# Reading the Face of uL23: A Nanobody, One Mutant at a Time

What would you place against a phenylalanine near the tail end of a protein chain, one that touches all three loops of a binder at once? That residue is the centre of today's site. The target is the bacterial large ribosomal subunit protein uL23, which sits near the exit of the ribosome's peptide tunnel. The binder is a nanobody, and both chains are numbered sequentially from their first residue.

Target sequence: MSKFTGELLAYKIIKRPIFTEKANDLLTWNTYVFEVSKDANKFQIRHAIEEIFGVKVTKVNTSNYLGKMRRVRKQVGKTPDWKKAMITVAQGQVIPLFEGM

Starting nanobody: QVQLQESGGGLVQAGGSLRLSCAGSGRLSSFNAVAWFRQAPGKEREFVSSIYFRADYPVYRDSVKGRFTIARDNAANAVYLQMNSLKPEDTAVYYCAATYAGTRNYYWGQGTQVTVSS

Predicted structure:
Amino acid sequence: MSKFTGELLAYKIIKRPIFTEKANDLLTWNTYVFEVSKDANKFQIRHAIEEIFGVKVTKVNTSNYLGKMRRVRKQVGKTPDWKKAMITVAQGQVIPLFEGM
Amino acid sequence: QVQLQESGGGLVQAGGSLRLSCAGSGRLSSFNAVAWFRQAPGKEREFVSSIYFRADYPVYRDSVKGRFTIARDNAANAVYLQMNSLKPEDTAVYYCAATYAGTRNYYWGQGTQVTVSS
């Protein structure tokens, strides 16, 4: 096989940035929050972030969340389970998240 | 110093399509990412889409997802924004912006007008 091809794994691993009040507080600690694949481990998450953004990751923490039951029209459905990653990058570096500008 | 220039704007009827181009005086591949923003009169500038070059990683604003596609063409030294199913609320000046990895230095183009008539 070849070495990791960041495009494919990154698309499957890093879903979207999270911009909540708590996530914004973590920016003072150079820490960014992303929704990630529930099947991704910390090594895969670190590698995907470094490949996408070209930064050095120093710490990864994850939290798992169960989907919620909700009513959609006349049907009850469960939202998908998901994983949140808190990603700390090297001092002096920034992840340029255009969506939050 | 790389300078960015947008092109491809114009007047189009609702439901129509336009393709915007962001080109640079130097190699765009030296940047880590290019993004599109738009600003309607009297409104704040808002994010539309971005692409991160190392992994060819696209991001979209929810309201354009499925209608707009961002792509890089290294041979043409350009980033394109294909805009389909255009709506009057897409009317704005569209700007491209670029940044290097690990930094907050943004390089902006001059903008191109997109007008979508009802």

The phenylalanine is the target's F98. In the starting model, the binder's A33 and A35 (CDR1), S50 and Y52 (CDR2), and T99 and Y106 (CDR3) all lie against it. Around it are the target's P96 and M101, the helix end at E51, I52 and F53, and a second helix carrying Y11. Each mutant below is compared with the baseline, the best design so far. Every structure and every verdict of better, worse or unchanged is a computational estimate, not a measurement, and whether any of these designs really binds is unknown.

## Around F98: CDR2 and CDR3

Problem: S50 sits in the binder's CDR2, against the target's F98. Is there any predicted binding benefit from S50->L?

Solution: None. It's a large predicted liability, and the baseline stays as it was. The serine rests on F98, whereas the model finds no placement for the leucine that it trusts. Leucine is much bulkier than serine, so a likely reason is that there is little room here.

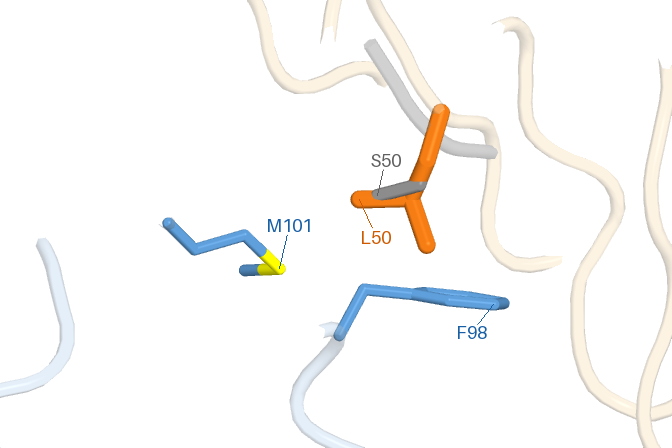
S50->L beside the target's F98 and M101, with the old side chain in gray, the new one in orange and the target's residues in blue. Only one of the repeated predictions is pictured each time, with dashes for its possible hydrogen bonds; the text counts only contacts that most of the models share.

Problem: Now CDR3, where T99 lies on the target's P96 and F98, and T103 only grazes V94 and P96. Classify the T99->V/T103->S mutant as affinity-enhancing, affinity-reducing or neutral toward the target.

Solution: Affinity-enhancing, by prediction, so V99 and S103 join the baseline. V99 keeps both of the threonine's contacts, and S103 still grazes V94. Valine is less polar than threonine, which may suit the greasy P96 and F98, though the two mutations were never separated.

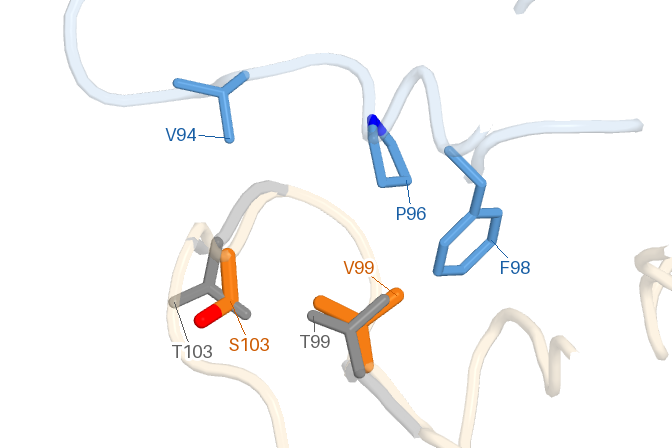
T99->V and T103->S near the target's V94, P96 and F98.

## The CDR2 tyrosines and their neighbours

Problem: Y57 in CDR2 lies on the target's Y11 and I52, while G102 in CDR3 pairs backbone to backbone with V94. Would one anticipate the Y57->K/G102->E mutant to bind the target less well than the baseline?

Solution: Yes, much weaker binding is anticipated, and the baseline is kept. Neither new side chain settles into a position the model is sure of. The mutant swaps an aromatic ring for a charged chain at 57 and adds a second charge at 102. Either could be costly, and nothing here tells them apart.

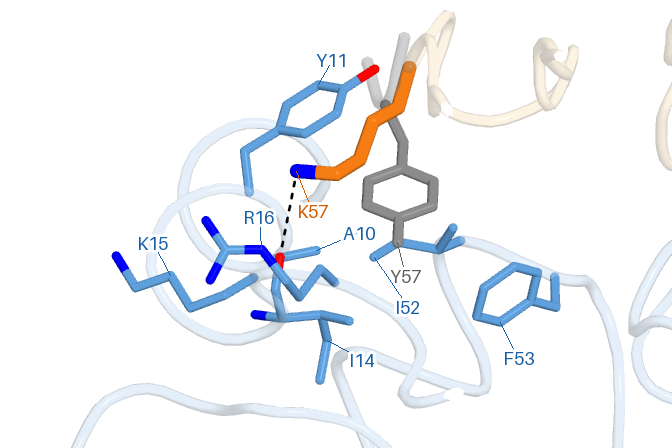
Y57->K near the target's Y11, I14, K15 and I52.

Problem: Y52, also in CDR2, covers the target's I52, F53 and F98, and its side chain hydrogen-bonds to the backbone of P96. Y106 in CDR3 lies on F98 and M101. Hypothetically, would Y52->F/G102->S/Y106->L make this binder worse at binding the target, or better?

Solution: Worse, and by a wide predicted margin; nothing is carried forward. None of the three new residues is placed with confidence. Phenylalanine cannot replace the tyrosine's side-chain hydrogen bond to P96, which may be part of the cost, but the blame is shared among three mutations.

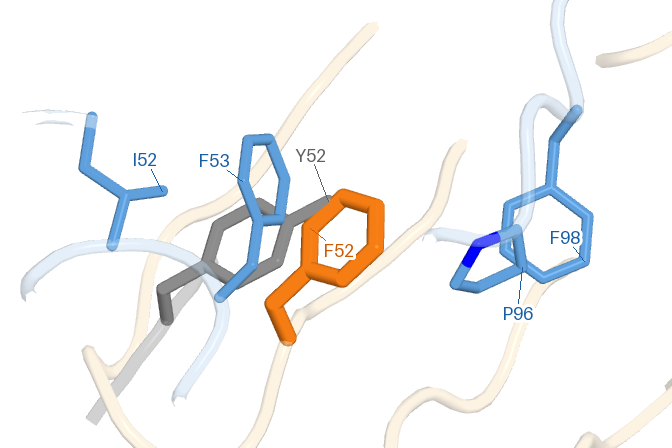
Y52->F near the target's I52, F53, P96 and F98.

Problem: Let us take that tyrosine by itself. Is there any predicted binding benefit from Y52->L?

Solution: None. It's a large predicted liability, and this time a single mutation is responsible. The baseline holds. Leucine has neither the aromatic ring nor the polar group of tyrosine, and the model cannot place it reliably. The inference is that the site draws on at least one of those features.

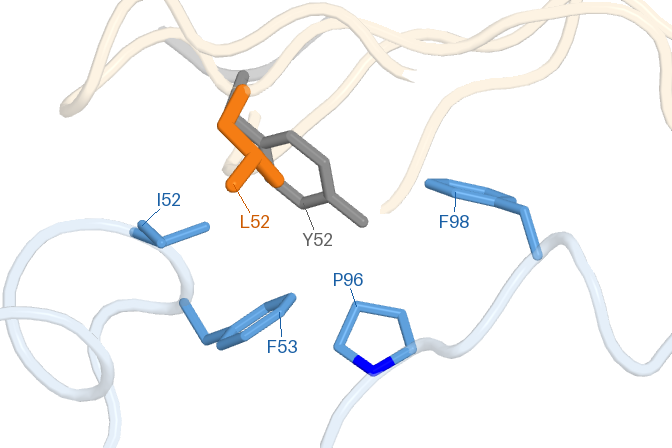
Y52->L, laid onto the earlier design's pose, near the target's I52, F53, P96 and F98.

## The helix end: E51 to G54

Problem: R54 in CDR2 reaches the end of a target helix, where its side chain hydrogen-bonds to the backbone of E51 and lies on G54. S50 is still against F98. Classify the S50->T/R54->E mutant as affinity-enhancing, affinity-reducing or neutral toward the target.

Solution: Affinity-reducing, by prediction, so the baseline does not move. T50 keeps its contact with F98, but E54 loses the hydrogen bond and only brushes E51. A negative side chain facing the target's E50 and E51 is a plausible source of the trouble, though the two mutations came together.

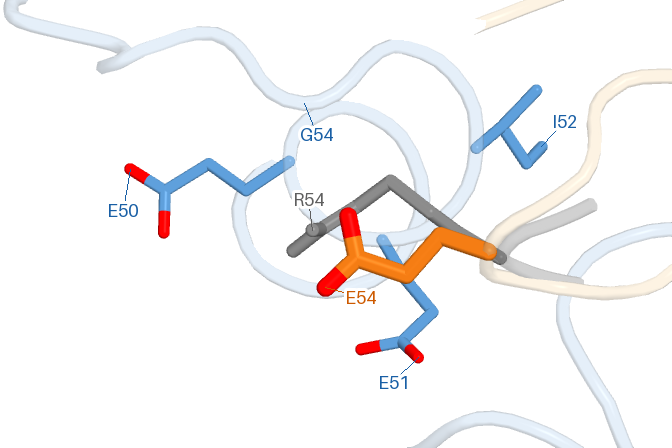
R54->E near the target's E50, E51, I52 and G54.

Problem: N32 in CDR1 lies on the target's F53, and its side chain hydrogen-bonds to the backbone of I52. Would one anticipate the N32->L mutant to bind the target less well than the baseline?

Solution: No; better binding is anticipated, and L32 enters the baseline. The hydrogen bond goes, but the leucine stays on F53 and adds P96. Nearby, R54 picks up I52, while A101 loses G54 and G102 loses its backbone pairing with V94. The prediction still favors the trade, probably because a greasy side chain suits F53 and P96.

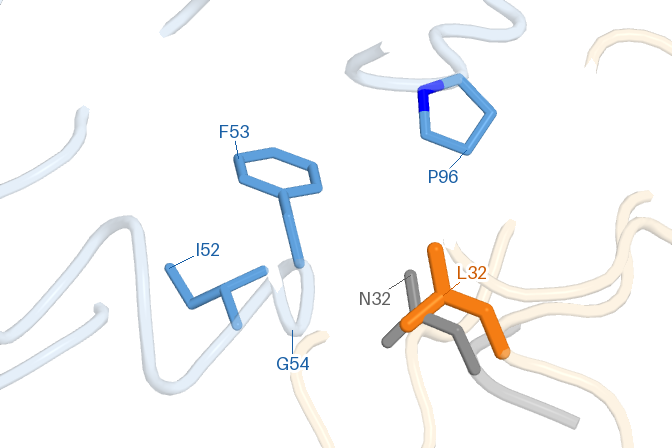
N32->L near the target's I52, F53, G54 and P96.

Problem: L32 now lies on F53 and P96, V99 on P96 and F98, and CDR3's R104 on V94. Hypothetically, would L32->A/V99->L/R104->I make this binder worse at binding the target, or better?

Solution: Worse, by a large predicted margin, and the baseline stays. The model commits to no position for any of the three. Alanine offers F53 and P96 much less surface than leucine does, which may contribute, but this mutant cannot say which mutation matters most.

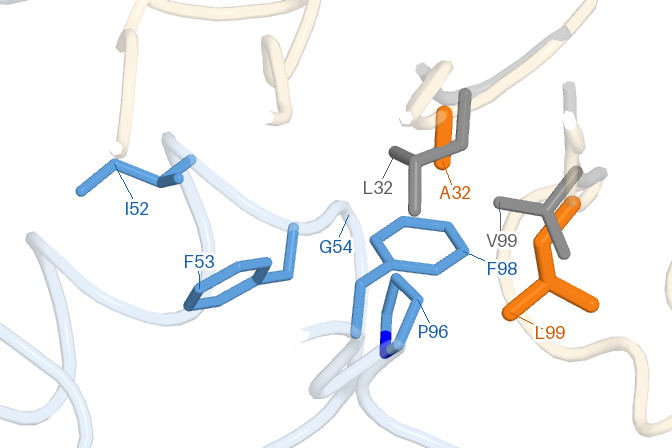
L32->A and V99->L near the target's I52, F53, P96 and F98.

## Between the helices and the F98 loop

Problem: Back to Y52, with its ring on I52, F53 and F98 and its hydrogen bond to the backbone of P96. P58, further along CDR2, has no lasting contact with the target. Is there any predicted binding benefit from Y52->W/P58->A?

Solution: None. It's a large predicted liability, and neither mutation is kept. W52 still covers I52, F53 and F98 and even adds P96 and L97, but the hydrogen bond to P96 is gone. So is the one from Y57 to the backbone of I14. A58 touches nothing steadily, just as P58 did. The lost polar contacts may outweigh the extra surface.

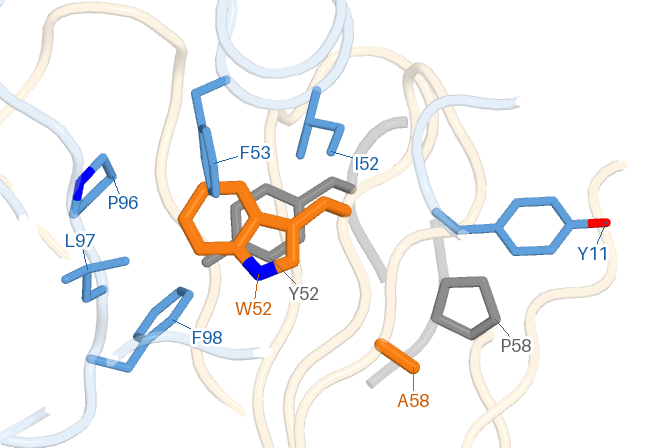
Y52->W and P58->A near the target's Y11, I52, F53, P96, L97 and F98.

Problem: Y57 lies on Y11 and I52 and hydrogen-bonds through its side chain to the backbone of I14. S103 grazes V94 and P96, and Y106 lies on F98 and M101. Classify the Y57->L/S103->E/Y106->F mutant as affinity-enhancing, affinity-reducing or neutral toward the target.

Solution: Affinity-reducing, and strongly so by prediction; the baseline stands. L57 keeps only a light touch on Y11, E103 grazes V94 alone, and F106 holds F98 but drops M101. Contacts also vanish elsewhere: Y52 and A55 leave I52, and W108 leaves M101. Leucine cannot make the tyrosine's hydrogen bond, a likely part of a shared loss.

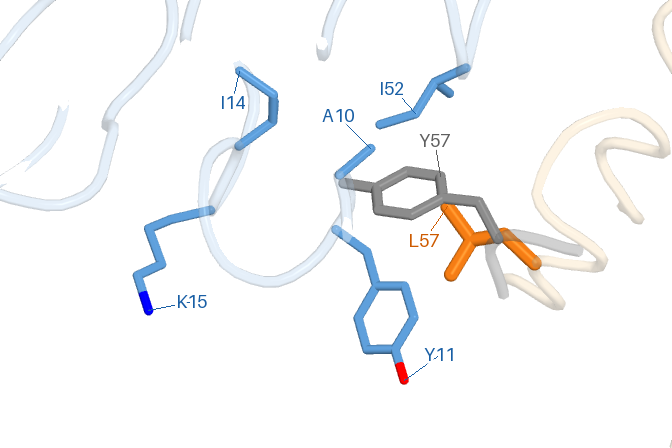
Y57->L near the target's Y11, I14, K15 and I52.

Problem: A35 in CDR1 lies on F98, and G102 now barely meets V94. Would one anticipate the A35->P/Y57->W/G102->Y mutant to bind the target less well than the baseline?

Solution: No, comparable binding is anticipated, and with no gain the baseline is unchanged. P35 stays on F98. W57 keeps Y11 and I52 and adds F53 and M101, but gives up the hydrogen bond to I14. Y102 finds new partners in V55 and Q93 and hydrogen-bonds to the backbone of G54. Meanwhile F37 and Y106 let go of M101. Gains and losses may simply cancel.

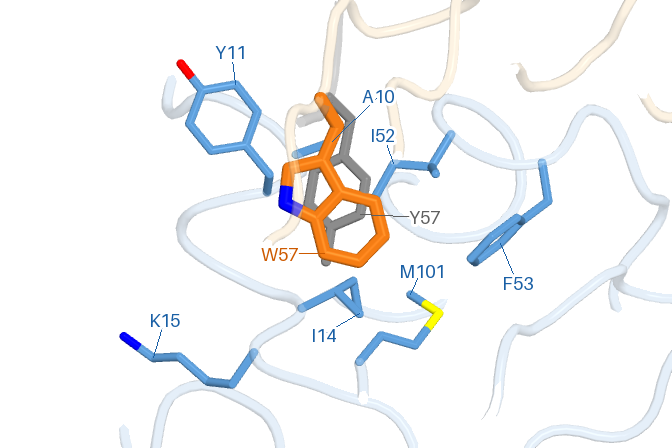
Y57->W near the target's Y11, I14, I52, F53 and M101.

Problem: Y100 in CDR3 only skims the target's P96. Hypothetically, would Y100->R make this binder worse at binding the target, or better?

Solution: Worse, by prediction, so Y100 remains in the baseline. R100 has no lasting contact with the target. Since the tyrosine had so little to lose, the contacts do not really explain the drop.

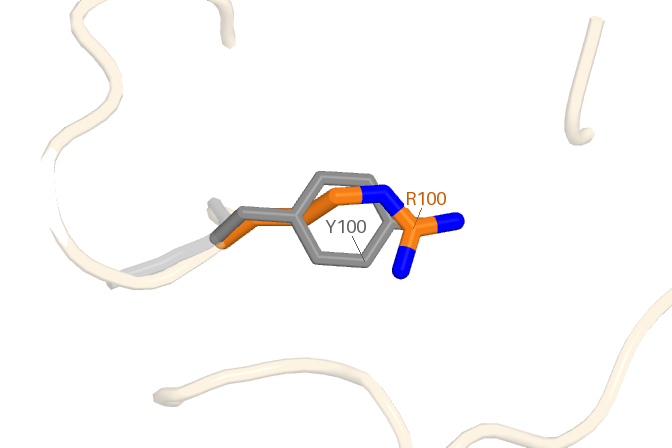
Y100->R, with no target residue close enough to be drawn.

## CDR1 and CDR2 together

Problem: A33 in CDR1 is another small residue against F98, and Y52 is its neighbour on the same phenylalanine. Is there any predicted binding benefit from A33->R/Y52->F?

Solution: None. It's a large predicted liability, and the baseline is retained. Neither new side chain has a dependable position in the model. Arginine brings size and charge to a spot where alanine met a greasy ring, a likely problem, but the change at Y52 came with it.

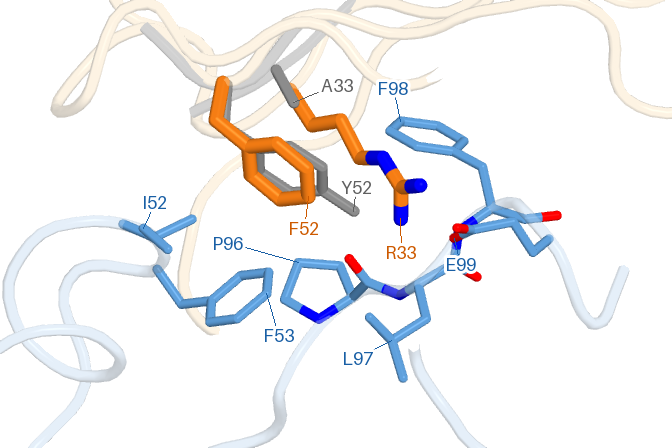
A33->R and Y52->F, laid onto the earlier design's pose, near the target's I52, F53, P96 and F98.

Problem: What if both CDR2 tyrosines keep their rings and lose only their hydroxyls? Classify the Y52->F/Y57->F mutant as affinity-enhancing, affinity-reducing or neutral toward the target.

Solution: Affinity-reducing, again with a large predicted effect, and the baseline stays put. The tyrosines' side chains hydrogen-bond to the backbones of P96 and I14, and phenylalanine can do neither. The model is unsure where both new rings go. Losing that polarity is the natural suspect, though the two positions share the blame.

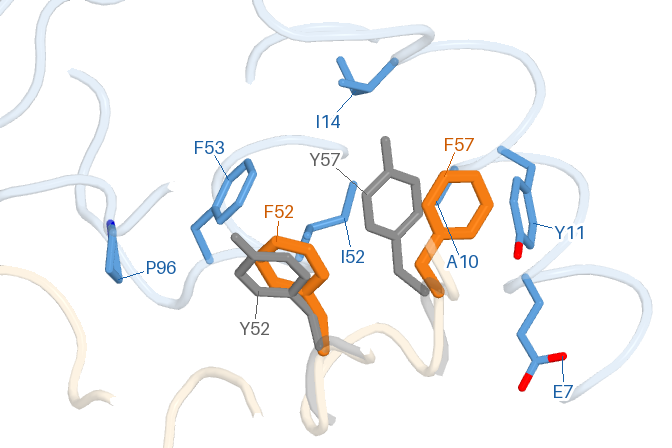
Y52->F and Y57->F, laid onto the earlier design's pose, near the target's Y11, I14, I52, F53 and P96.

## The edge at K15, R16 and E99

Problem: V59, at the far end of CDR2, lies on the target's E99. S30 in CDR1 and P58 in CDR2 have no steady contact. Would one anticipate the S30->D/P58->L/V59->R mutant to bind the target less well than the baseline?

Solution: No; better binding is anticipated, and D30, L58 and R59 all join the baseline. R59 forms a salt bridge with E99, lies on R16 and hydrogen-bonds to the backbone of K15. D30 and L58 still touch nothing steadily. Pairing a positive side chain with the negative E99 is the likeliest reason, but the three mutations were not tested apart.

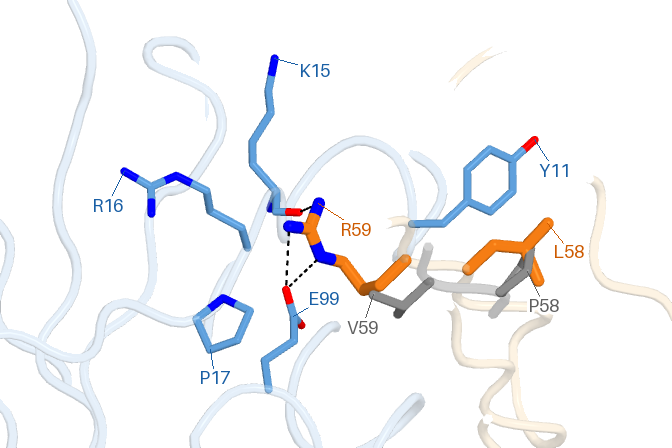
V59->R and P58->L near the target's K15, R16, P17 and E99.

## Back to F98 and Y11

Problem: A35 and S50 both rest on F98, and Y57 lies on Y11, I14 and I52. Hypothetically, would A35->E/S50->N/Y57->E make this binder worse at binding the target, or better?

Solution: Worse, by a large predicted margin, so the baseline is untouched. E35 only grazes F98, N50 leaves it for a light touch on M101, and E57 has just a faint hold on its old partners. A33 loses F98 too. R59 gains a hydrogen bond to the backbone of I14, without rescuing the prediction. Negative charge among greasy residues is a plausible cause, with no way to divide it.

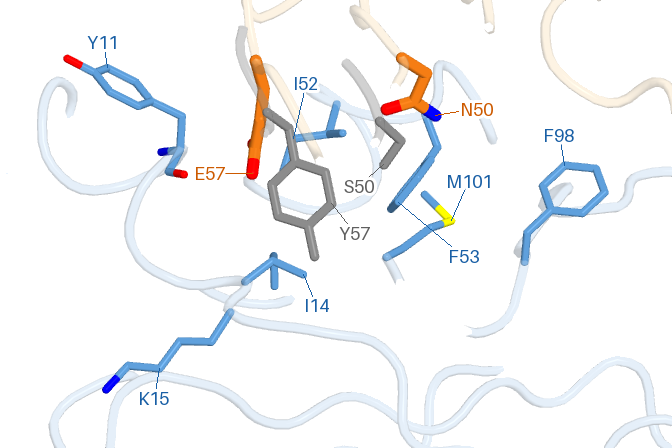
Y57->E and S50->N near the target's Y11, I14, I52, F98 and M101.

Problem: L32 lies on F53 and P96, with Y52 and Y57 in their usual places. Is there any predicted binding benefit from L32->Q/Y52->R/Y57->W?

Solution: None. It's a large predicted liability, and the baseline keeps its residues. Yet much of the interface looks intact. Q32 loses P96 but hydrogen-bonds to the backbone of F53, R52 retains all the tyrosine's contacts, and W57 adds F53. These contacts do not explain so large a drop.

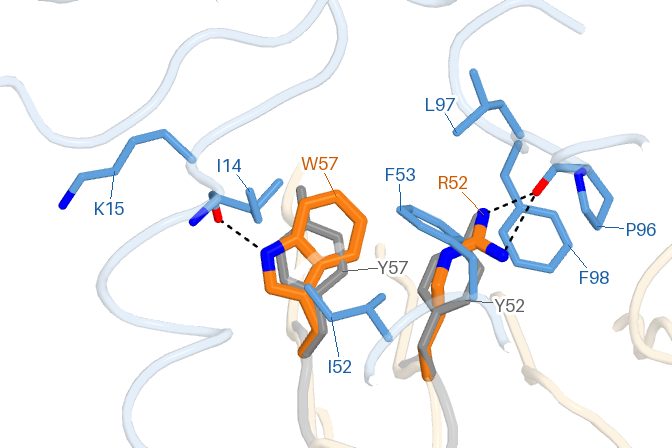
Y52->R and Y57->W near the target's I14, I52, F53, P96 and F98.

Problem: Y106 now hydrogen-bonds to the backbone of L97 as well as lying on F98 and M101. Classify the Y52->W/Y57->R/Y106->D mutant as affinity-enhancing, affinity-reducing or neutral toward the target.

Solution: Affinity-reducing, with a large predicted effect, and the baseline is unchanged. The model gives no reliable position for any of the three. Aspartate is small and charged where a broad ring met F98 and M101, a probable handicap, but all three positions changed together.

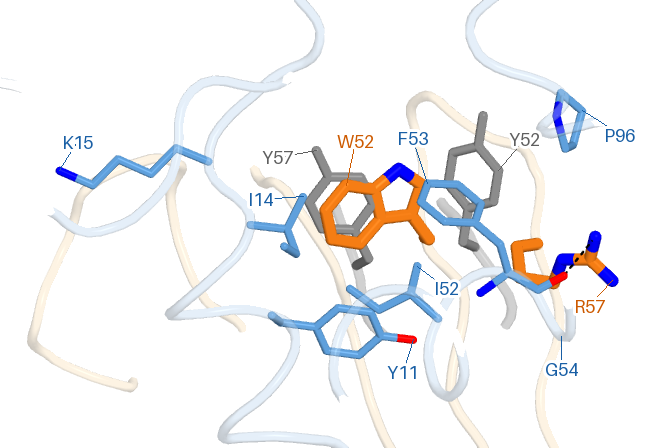
Y52->W and Y57->R near the target's Y11, I14, I52, F53 and P96.

## The design that remains

The best design overall is the baseline carrying D30, L32, L58, R59, V99 and S103, and it is predicted to be far better than the starting nanobody.

Final nanobody: QVQLQESGGGLVQAGGSLRLSCAGSGRLSDFLAVAWFRQAPGKEREFVSSIYFRADYLRYRDSVKGRFTIARDNAANAVYLQMNSLKPEDTAVYYCAAVYAGSRNYYWGQGTQVTVSS

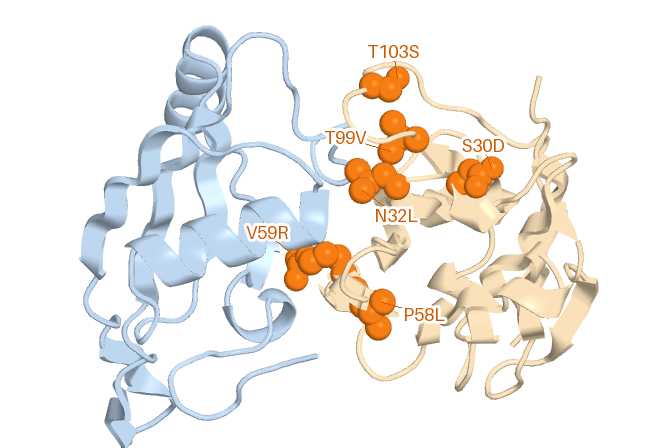
The whole final complex, with the target in pale blue, the binder in pale orange and the side chains that differ from the start as orange spheres.

## What this target wants from a binder

So what do the predictions favor? First, a tyrosine at 52. Leucine alone is heavily penalized there, and phenylalanine, tryptophan and arginine fare no better in company. A ring on I52, F53 and F98 plus a hydrogen bond to P96 looks valuable, though the arginine mutant warns that contacts alone don't tell the whole story.

Position 57 also favors tyrosine, facing Y11, I14 and I52. Tryptophan fits into one mutant that comes out level and one that fares far worse; lysine, arginine, glutamate, leucine and phenylalanine appear only in mutants that fall far behind.

Against F98, the predictions favor small residues at 33, 35 and 50. Leucine at 50 is the clear warning; the charged residues at 33 and 35 failed only alongside other changes. At 106, keep the tyrosine over F98 and M101, with the same caution about shared blame.

Position 32 favors greasy leucine on F53 and P96, the best-isolated gain of all. Valine at 99 probably helps in the same way. At the edges, charge seems useful when it matches: arginine at 59 beside E99, and arginine rather than glutamate at 54 near E50 and E51. Finally, leave Y100 alone, even though its contacts don't say why.